# Mutating a minibinder against a Streptomyces CPCC domain protein

A surface made of loops poses an awkward chemical problem. This site, on a cysteine-rich CPCC domain-containing protein from Streptomyces, mixes carboxylates, exposed backbone and hydrophobic side chains. A binder must repay the cost of stripping water from the polar groups while also fitting the nonpolar ones. All structures and binding effects described here are computed, and none of the binders has been made or assayed.

Target sequence: MRSVEDEDVCRVCGYTDGSQFFEDTWPTHIICDCCGWESGTQALGLEGTREYRGLWLGQGAEWFSRGARPKDRDVLEQVRNIPAHSR

Starting binder, 90 residues: NKALKKEVKRKTKLFERQIEKHADRAKRLVKEAKSKKEKEAVKASSLFHMSVILFRLFRFRVKKTGDVKAALKKVIELLKYVLKVLASLN

The two are predicted to dock like this:
Amino acid sequence: MRSVEDEDVCRVCGYTDGSQFFEDTWPTHIICDCCGWESGTQALGLEGTREYRGLWLGQGAEWFSRGARPKDRDVLEQVRNIPAHSR
Amino acid sequence: NKALKKEVKRKTKLFERQIEKHADRAKRLVKEAKSKKEKEAVKASSLFHMSVILFRLFRFRVKKTGDVKAALKKVIELLKYVLKVLASLN
Repeated sequence: MRSVEDEDVCRVCGYTDGSQFFEDTWPTHIICDCCGWESGTQALGLEGTREYRGLWLGQGAEWFSRGARPKDRDVLEQVRNIPAHSR
Repeated sequence: NKALKKEVKRKTKLFERQIEKHADRAKRLVKEAKSKKEKEAVKASSLFHMSVILFRLFRFRVKKTGDVKAALKKVIELLKYVLKVLASLN
């Protein structure tokens, strides 16, 4: 069971590939393949996270990274994974 | 042993992909920057964040293999790439 100190789900869009955005409560500075959010630098705090998410959704919830896009991507199902603390 | 080597190789590629994402973003942000001061700030912050990723890669490889020399060699290889990319941005 993952603790709140470790997070492998993007706070913005709910995407995960198992890589941790936070480790022992510290940001890892990895960039989300789906929305481009970087832990520790962008959209700090709840309000910033919501702003980034609004911009991402407003641009059509586009896939950020070259490659690795899931074939049967369902954005509505993916956003259900957003941690409760970041909604 | 073979499973361990595969896992180390797989995870190392994830770290390398993150370095590439940071390099690509730095290139875009420098191109979009409106002043020399802003360009240098982008380069500095990019170097710092990629260094955090490289430190985590070093820790991961040492923890899994115990081979400090090999881990350092891999990290230096990537750091040289990082410095070359950032030096090329104007």

The binder initially engages through two helices. Helix 1 supplies Arg17, Gln18, Lys21, His22 and Arg25, and helix 2 supplies His49, Val52 and Arg56. Each variant is built on and compared with the incumbent, the best design so far. Mutations are always in the binder, and target residues are identified as such.

## p.Leu14Ile and p.Val52Phe

Leu14 on helix 1 grazes target Ser19, while Val52 on helix 2 rests against target His29. The variant comes out behind in the prediction, with no reliable pose. Phenylalanine may crowd the loop, or β-branched isoleucine may suit the helix less well.

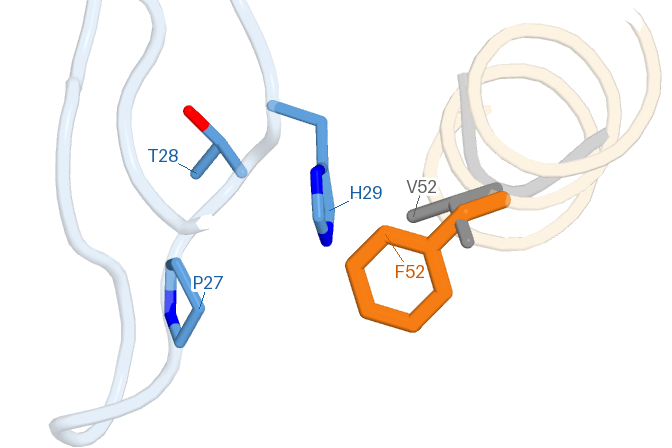
p.Val52Phe near target Pro27, Thr28 and His29, with the old side chain gray, the new one orange and target residues blue. In every panel, a dashed line is a polar contact in that particular model; the text counts only contacts that most of the models share.

## p.Arg56Lys

Arg56 forms a salt bridge with target Glu23 and lies against target Thr28. Lysine is predicted to weaken binding, and the pose becomes uncertain. Since the charge is unchanged, arginine's reach or its flat, multiply hydrogen-bonding guanidinium probably matters.

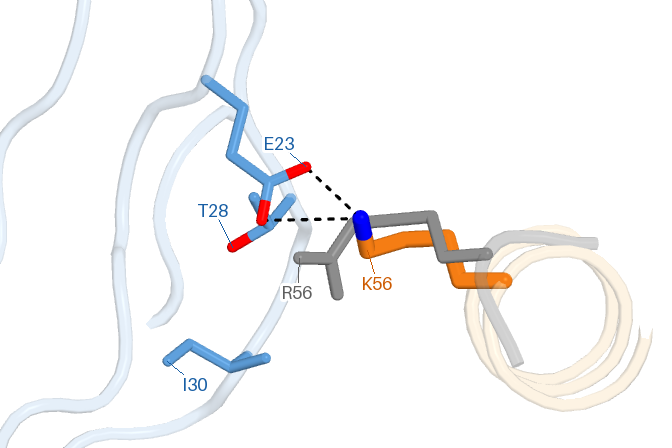
p.Arg56Lys beside target Glu23, Thr28 and Ile30.

## p.Gln18Trp and p.Lys21Glu

Both original helix 1 residues hydrogen-bond to the backbone of target Ile31. Gln18 also contacts target Ile30, while Lys21 leans on target Ile31 and pairs with target Asp33. The variant underperforms badly in silico and finds no dependable placement. Tryptophan's bulk and glutamate's repulsion of that aspartate are both plausible causes.

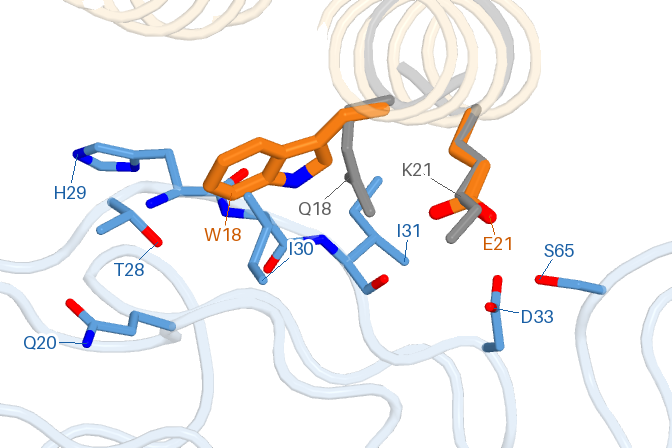
p.Gln18Trp and p.Lys21Glu overlaid on the earlier pose, near target Ile30, Ile31 and Asp33.

## p.Lys11Arg and p.Ser45Thr

Neither Lys11 on helix 1 nor Ser45 on helix 2 touches the target consistently. The pair comes out ahead in the prediction and becomes the incumbent. Arg11 brushes target Gly18 and Ser19, while Thr45 makes no lasting contact. Elsewhere, Leu14 now meets target Asp17, Gln18 packs against target Ile31, and His49 hydrogen-bonds to target His29. The binder may settle more snugly, but neither mutation can be credited alone.

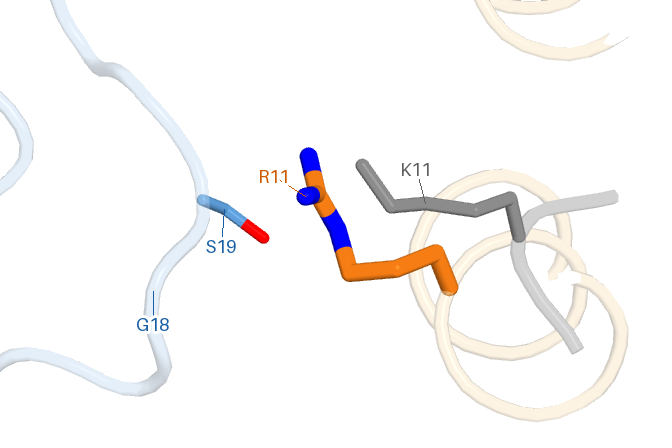
p.Lys11Arg beside target Gly18 and Ser19.

## p.Arg11Glu and p.Arg56Lys

Arg11 lightly touches target Gly18 and Ser19, and Arg56 holds target Glu23 and Thr28. This combination is computed to be strongly unfavorable, leaving the pose unresolved. Lys56 was already a liability, and another negative charge near an acidic site may compound it.

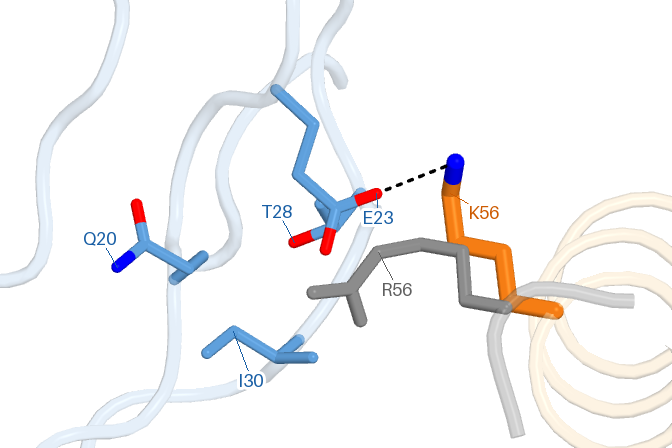
p.Arg56Lys with target Gln20, Glu23, Thr28 and Ile30.

## p.His22Asn

His22 on helix 1 hydrogen-bonds to the backbone of target His29 and rests on target Ile31. Asparagine scores far below the incumbent in the prediction, without a trustworthy pose. It can still donate hydrogen bonds, so the ring's reach and packing surface are probably what it lacks.

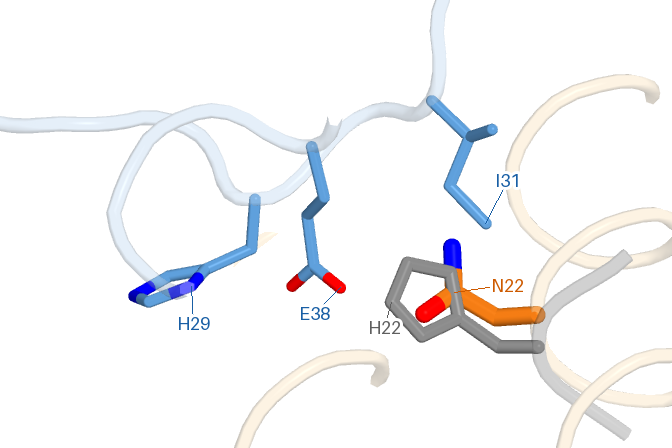
p.His22Asn near target His29, Ile31 and Glu38.

## p.Arg11Lys and p.His22Asn

Arg11, which skims target Gly18 and Ser19, reverts to lysine, while His22 gives up its place against target His29 and Ile31. Predicted binding weakens sharply, and no clear pose emerges. Asn22 alone has a similar effect, so this says little about position 11.

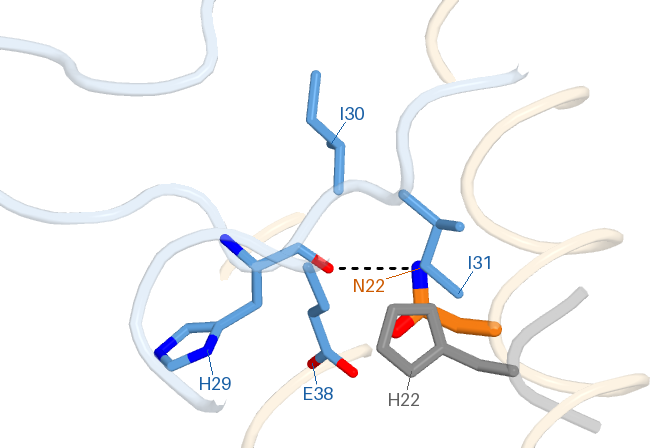
p.His22Asn among target His29, Ile30, Ile31 and Glu38.

## p.Gln18Val and p.Arg59Asn

Gln18 packs against target Ile30 and Ile31 and bonds to the latter's backbone. Arg59 on helix 2 pairs with target Glu23. In silico, the variant falls far behind and cannot be placed reliably. Valine's side chain cannot hydrogen-bond and asparagine cannot form a salt bridge, so either loss could be responsible.

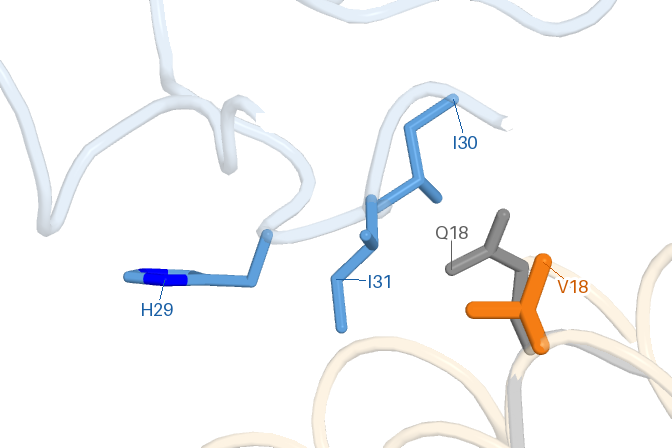
p.Gln18Val overlaid on the earlier pose, with target His29, Ile30 and Ile31.

## p.Leu14Gln, p.Arg25Ile and p.Arg56Glu

Leu14 contacts target Asp17, Arg25 pairs with target Glu38, and Arg56 engages target Glu23 and Thr28. Together the mutations are predicted to weaken binding greatly, and the pose is undetermined. Removing two salt bridges while pointing one carboxylate at another is a likely explanation.

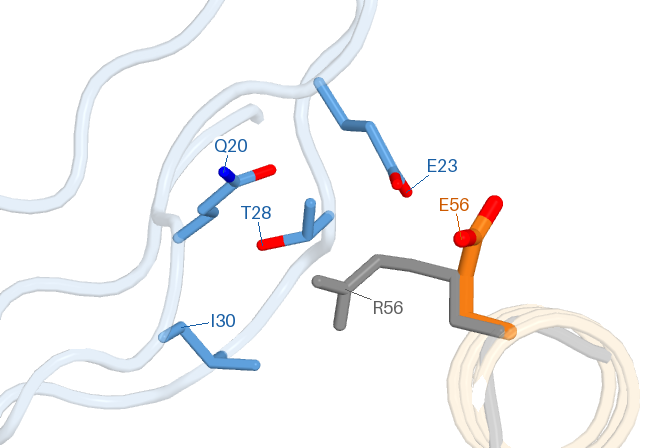
p.Arg56Glu overlaid on the earlier pose, near target Glu23 and Thr28.

## p.Gln18Leu and p.Val52Ile

Gln18 sits against target Ile30 and Ile31 with its backbone hydrogen bond, while Val52 only skims target Thr28 and His29. The computed result is strongly unfavorable, with no convincing pose. Leucine might seem suited to two isoleucines, but it could leave a backbone polar group covered and unpaired. The contribution of Ile52 is unknown.

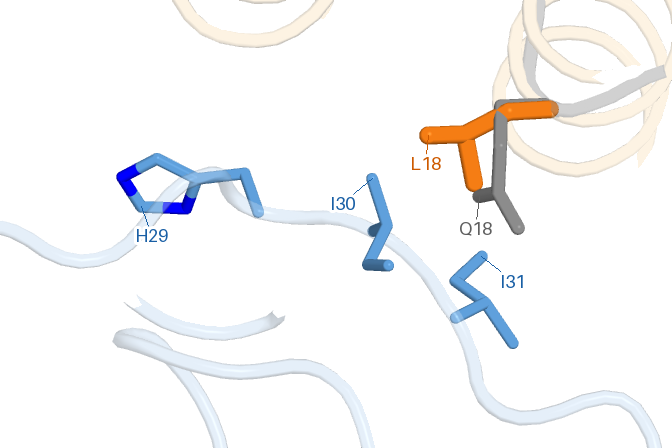
p.Gln18Leu overlaid on the earlier pose, beside target His29, Ile30 and Ile31.

## p.Ile53His and p.Arg56Glu

On helix 2, Ile53 grazes target Thr28 and His29, and Arg56 contacts target Glu23 and Thr28. The variant comes out far behind in the prediction and lacks a settled pose. Charge reversal opposite the glutamate is again a suspect, although His53 may contribute.

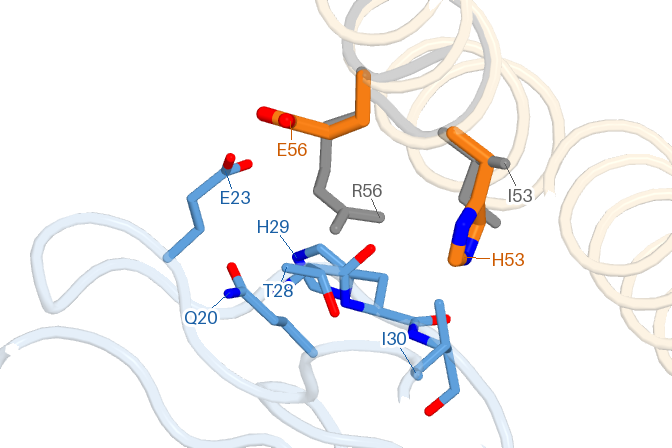
p.Ile53His and p.Arg56Glu overlaid on the earlier pose, near target Glu23, Thr28 and His29.

## p.His49Lys

His49 hydrogen-bonds to target His29 and Glu38 and packs against target His29 and Thr41. Lysine is predicted to strengthen binding and joins the incumbent. It lies along target His29 and Glu38, forming a salt bridge with the latter. A dependable positive charge probably suits this carboxylate better than a mostly neutral histidine does.

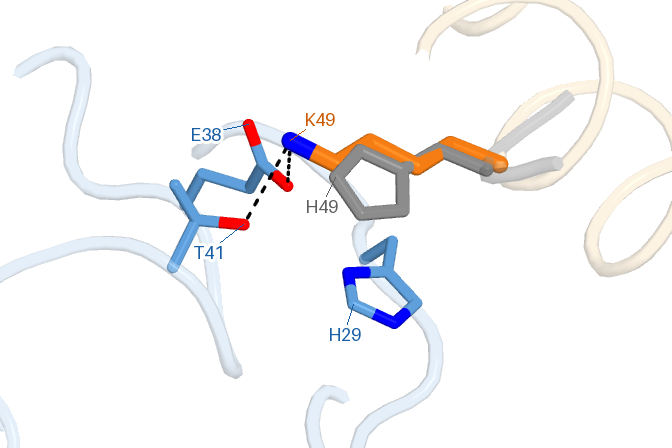
p.His49Lys with target His29, Glu38 and Thr41.

## p.Arg17Ala, p.Gln18Arg and p.Arg59Lys

Arg17 pairs with target Asp33, Gln18 holds target Ile30 and Ile31, and Arg59 pairs with target Glu23. The trio underperforms heavily in silico, giving no credible pose. Moving an arginine one position along the helix turns it by about 100 degrees, so it may replace neither the lost bridge nor glutamine's fit.

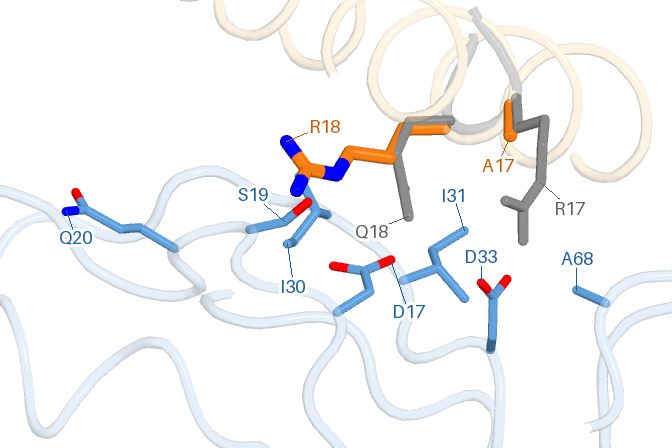
p.Gln18Arg and p.Arg17Ala overlaid on the earlier pose, near target Ile30, Ile31 and Asp33.

## p.Phe48Asn, p.Val52Ala and p.Arg56His

Along helix 2, Phe48 brushes target His29, Val52 rests on target Thr28, and Arg56 contacts target Thr28 and bridges to target Glu23. The variant scores far below the incumbent in the prediction. Asn48 loses steady contact, and Ala52 just reaches target Thr28 and His29. His56 keeps its packing but offers target Glu23 a hydrogen bond in place of the salt bridge. Thinner packing and lost charge probably outweigh a new bond from Arg11 to the backbone of target Gly18.

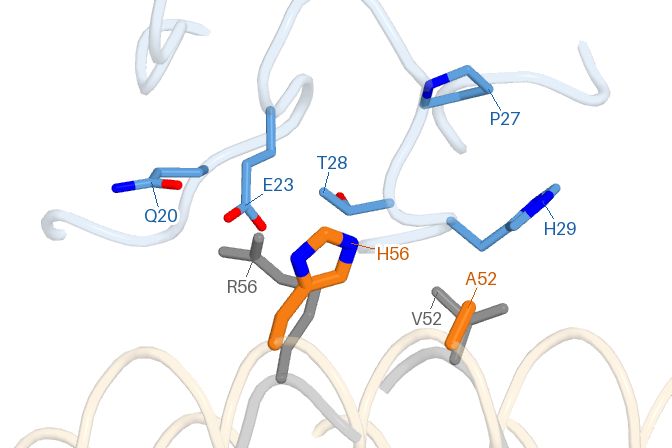
p.Arg56His and p.Val52Ala near target Glu23, Thr28 and His29.

## p.Arg17Glu, p.Ile53Val and p.Arg59Leu

Arg17 and Arg59 bridge to target Asp33 and Glu23 respectively, while Ile53 skims target Thr28 and His29. The combination is computed to be unfavorable. Glu17 and Leu59 make no persistent contact, and Val53 grazes only target Thr28. His22 gains packing on target Glu38, but Lys21 loses its bond to the backbone of target Ile31. The two missing salt bridges are the likeliest cost.

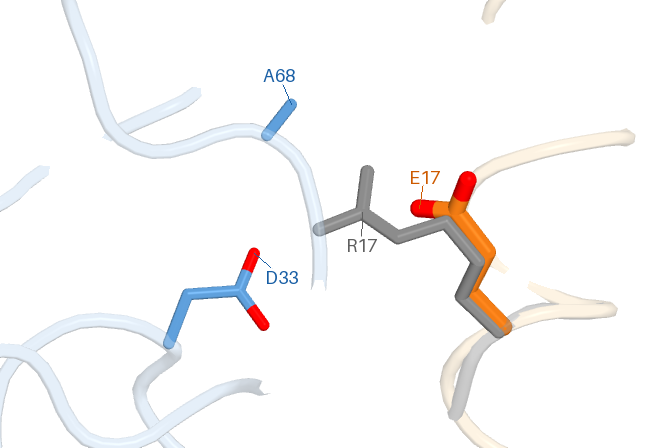
p.Arg17Glu near target Asp33 and Ala68.

## p.Lys49Gln and p.Arg56Asn

Lys49 pairs with target Glu38 and lies on target His29, while Arg56 engages target Glu23 and Thr28. The two amides underperform in silico. Gln49 merely brushes target Thr41, and Asn56 hydrogen-bonds to target His29. These neutral contacts apparently cannot replace two ion pairs.

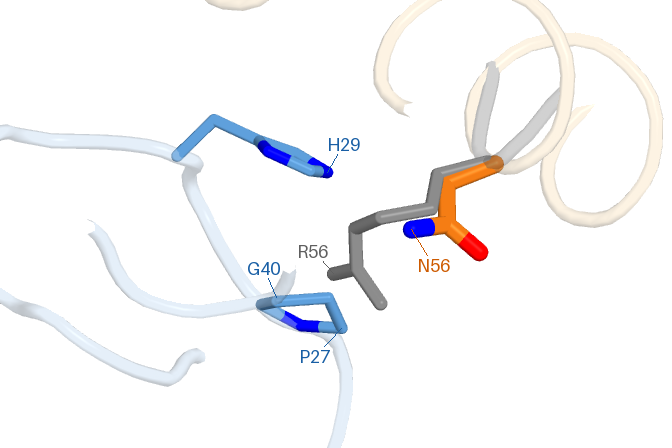
p.Arg56Asn near target Pro27, His29 and Gly40, with the old binder overlaid on the new pose.

## p.Gln18Asp

Gln18 spans target Ile30 and Ile31, hydrogen-bonding to the latter's backbone. Aspartate is predicted to weaken binding severely. It retains only the packing on target Ile30. Its shorter reach and lack of a donor probably cost it the bond, and its charge is a poor match for hydrophobic neighbors.

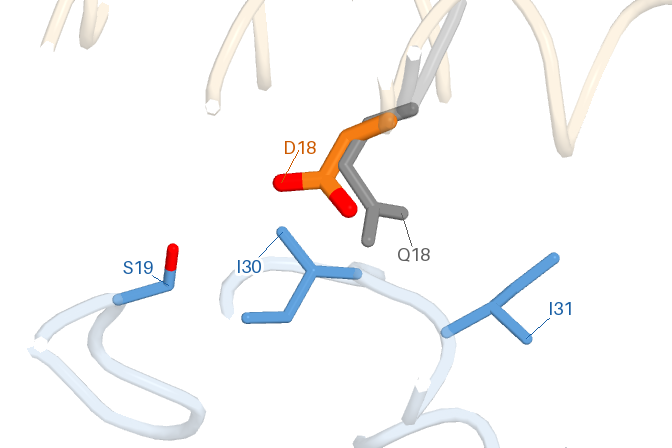
p.Gln18Asp beside target Ser19, Ile30 and Ile31.

## p.Gln18Glu and p.Lys21Arg

Gln18 and Lys21 both pack on target Ile31 and bond to its backbone. They also contact target Ile30 and Asp33 respectively. The variant lands far behind in the prediction, with its pose in doubt. Glutamate matches glutamine's length but lacks its donor, which suggests that size alone is insufficient, although Arg21 may share the blame.

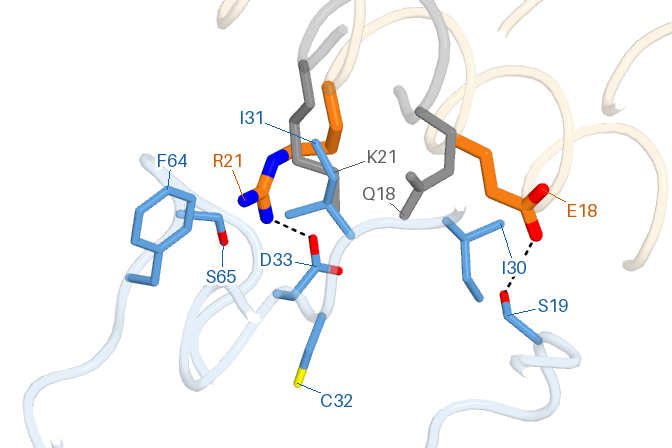
p.Lys21Arg and p.Gln18Glu near target Ile30, Ile31 and Asp33.

## p.Lys21Leu, p.Arg28Glu and p.Val52Gln

Lys21 packs and hydrogen-bonds at target Ile31 and bridges to target Asp33. Arg28 on helix 1 has no regular contact, and Val52 rests on target Thr28. The variant outperforms the incumbent in silico and replaces it.

Leu21 keeps only the packing on target Ile31, Glu28 makes no steady contact, and Gln52 grazes target His29. Meanwhile, Arg10 gains a hydrogen bond to the backbone of target Asp17, and His22 adds packing on target His29 and Glu38. Leucine may cover the isoleucine at a lower desolvation cost than lysine, but the mutations are not separated and the contacts only partly explain the gain.

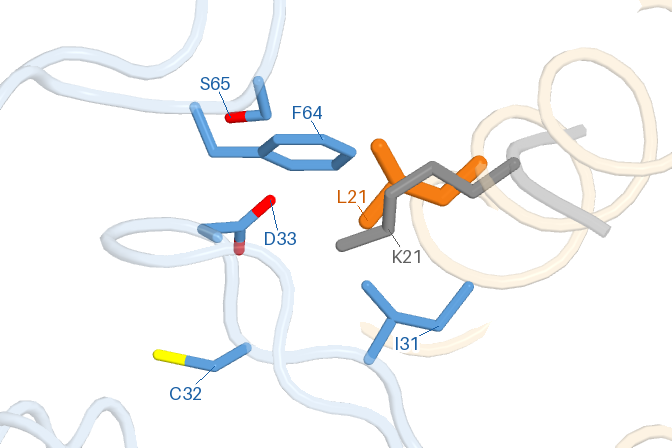
p.Lys21Leu with target Ile31, Cys32, Asp33, Phe64 and Ser65.

## The resulting design

The best design carries p.Lys11Arg, p.Lys21Leu, p.Arg28Glu, p.Ser45Thr, p.His49Lys and p.Val52Gln. It comes out far ahead of the starting binder in the prediction, with a confidently modelled interface.

Final sequence: NKALKKEVKRRTKLFERQIELHADRAKELVKEAKSKKEKEAVKATSLFKMSQILFRLFRFRVKKTGDVKAALKKVIELLKYVLKVLASLN

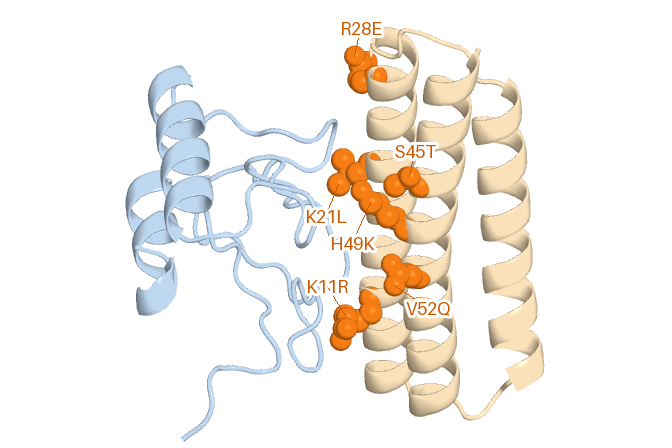
The final complex, with the target pale blue, the binder pale orange and side chains that differ from the start as orange spheres.

## What this target wants

The predictions favor precise polar contacts with the backbone of target His29 and Ile31. Gln18 and His22 each combine such a hydrogen bond with packing, and a single substitution at either is computed to be very costly. Nearby, position 21 accepts leucine against target Ile31, at least alongside its companion mutations.

Around this center, the predictions favor long, positive side chains facing carboxylates. Arg17 meets target Asp33, Arg25 and Lys49 meet target Glu38, and Arg56 and Arg59 meet target Glu23. Single mutations support lysine over histidine at 49 and arginine over lysine at 56, while the evidence for the others comes from combinations. Binder Asp24 supplies the opposite pairing with target Arg66, though it is never varied.

The predictions argue against replacing Gln18, shortening His22, neutralizing the salt bridges at 17, 25, 49, 56 and 59, or placing acidic side chains opposite the target's carboxylates. Even a conservative substitution can remove the geometry a contact needs.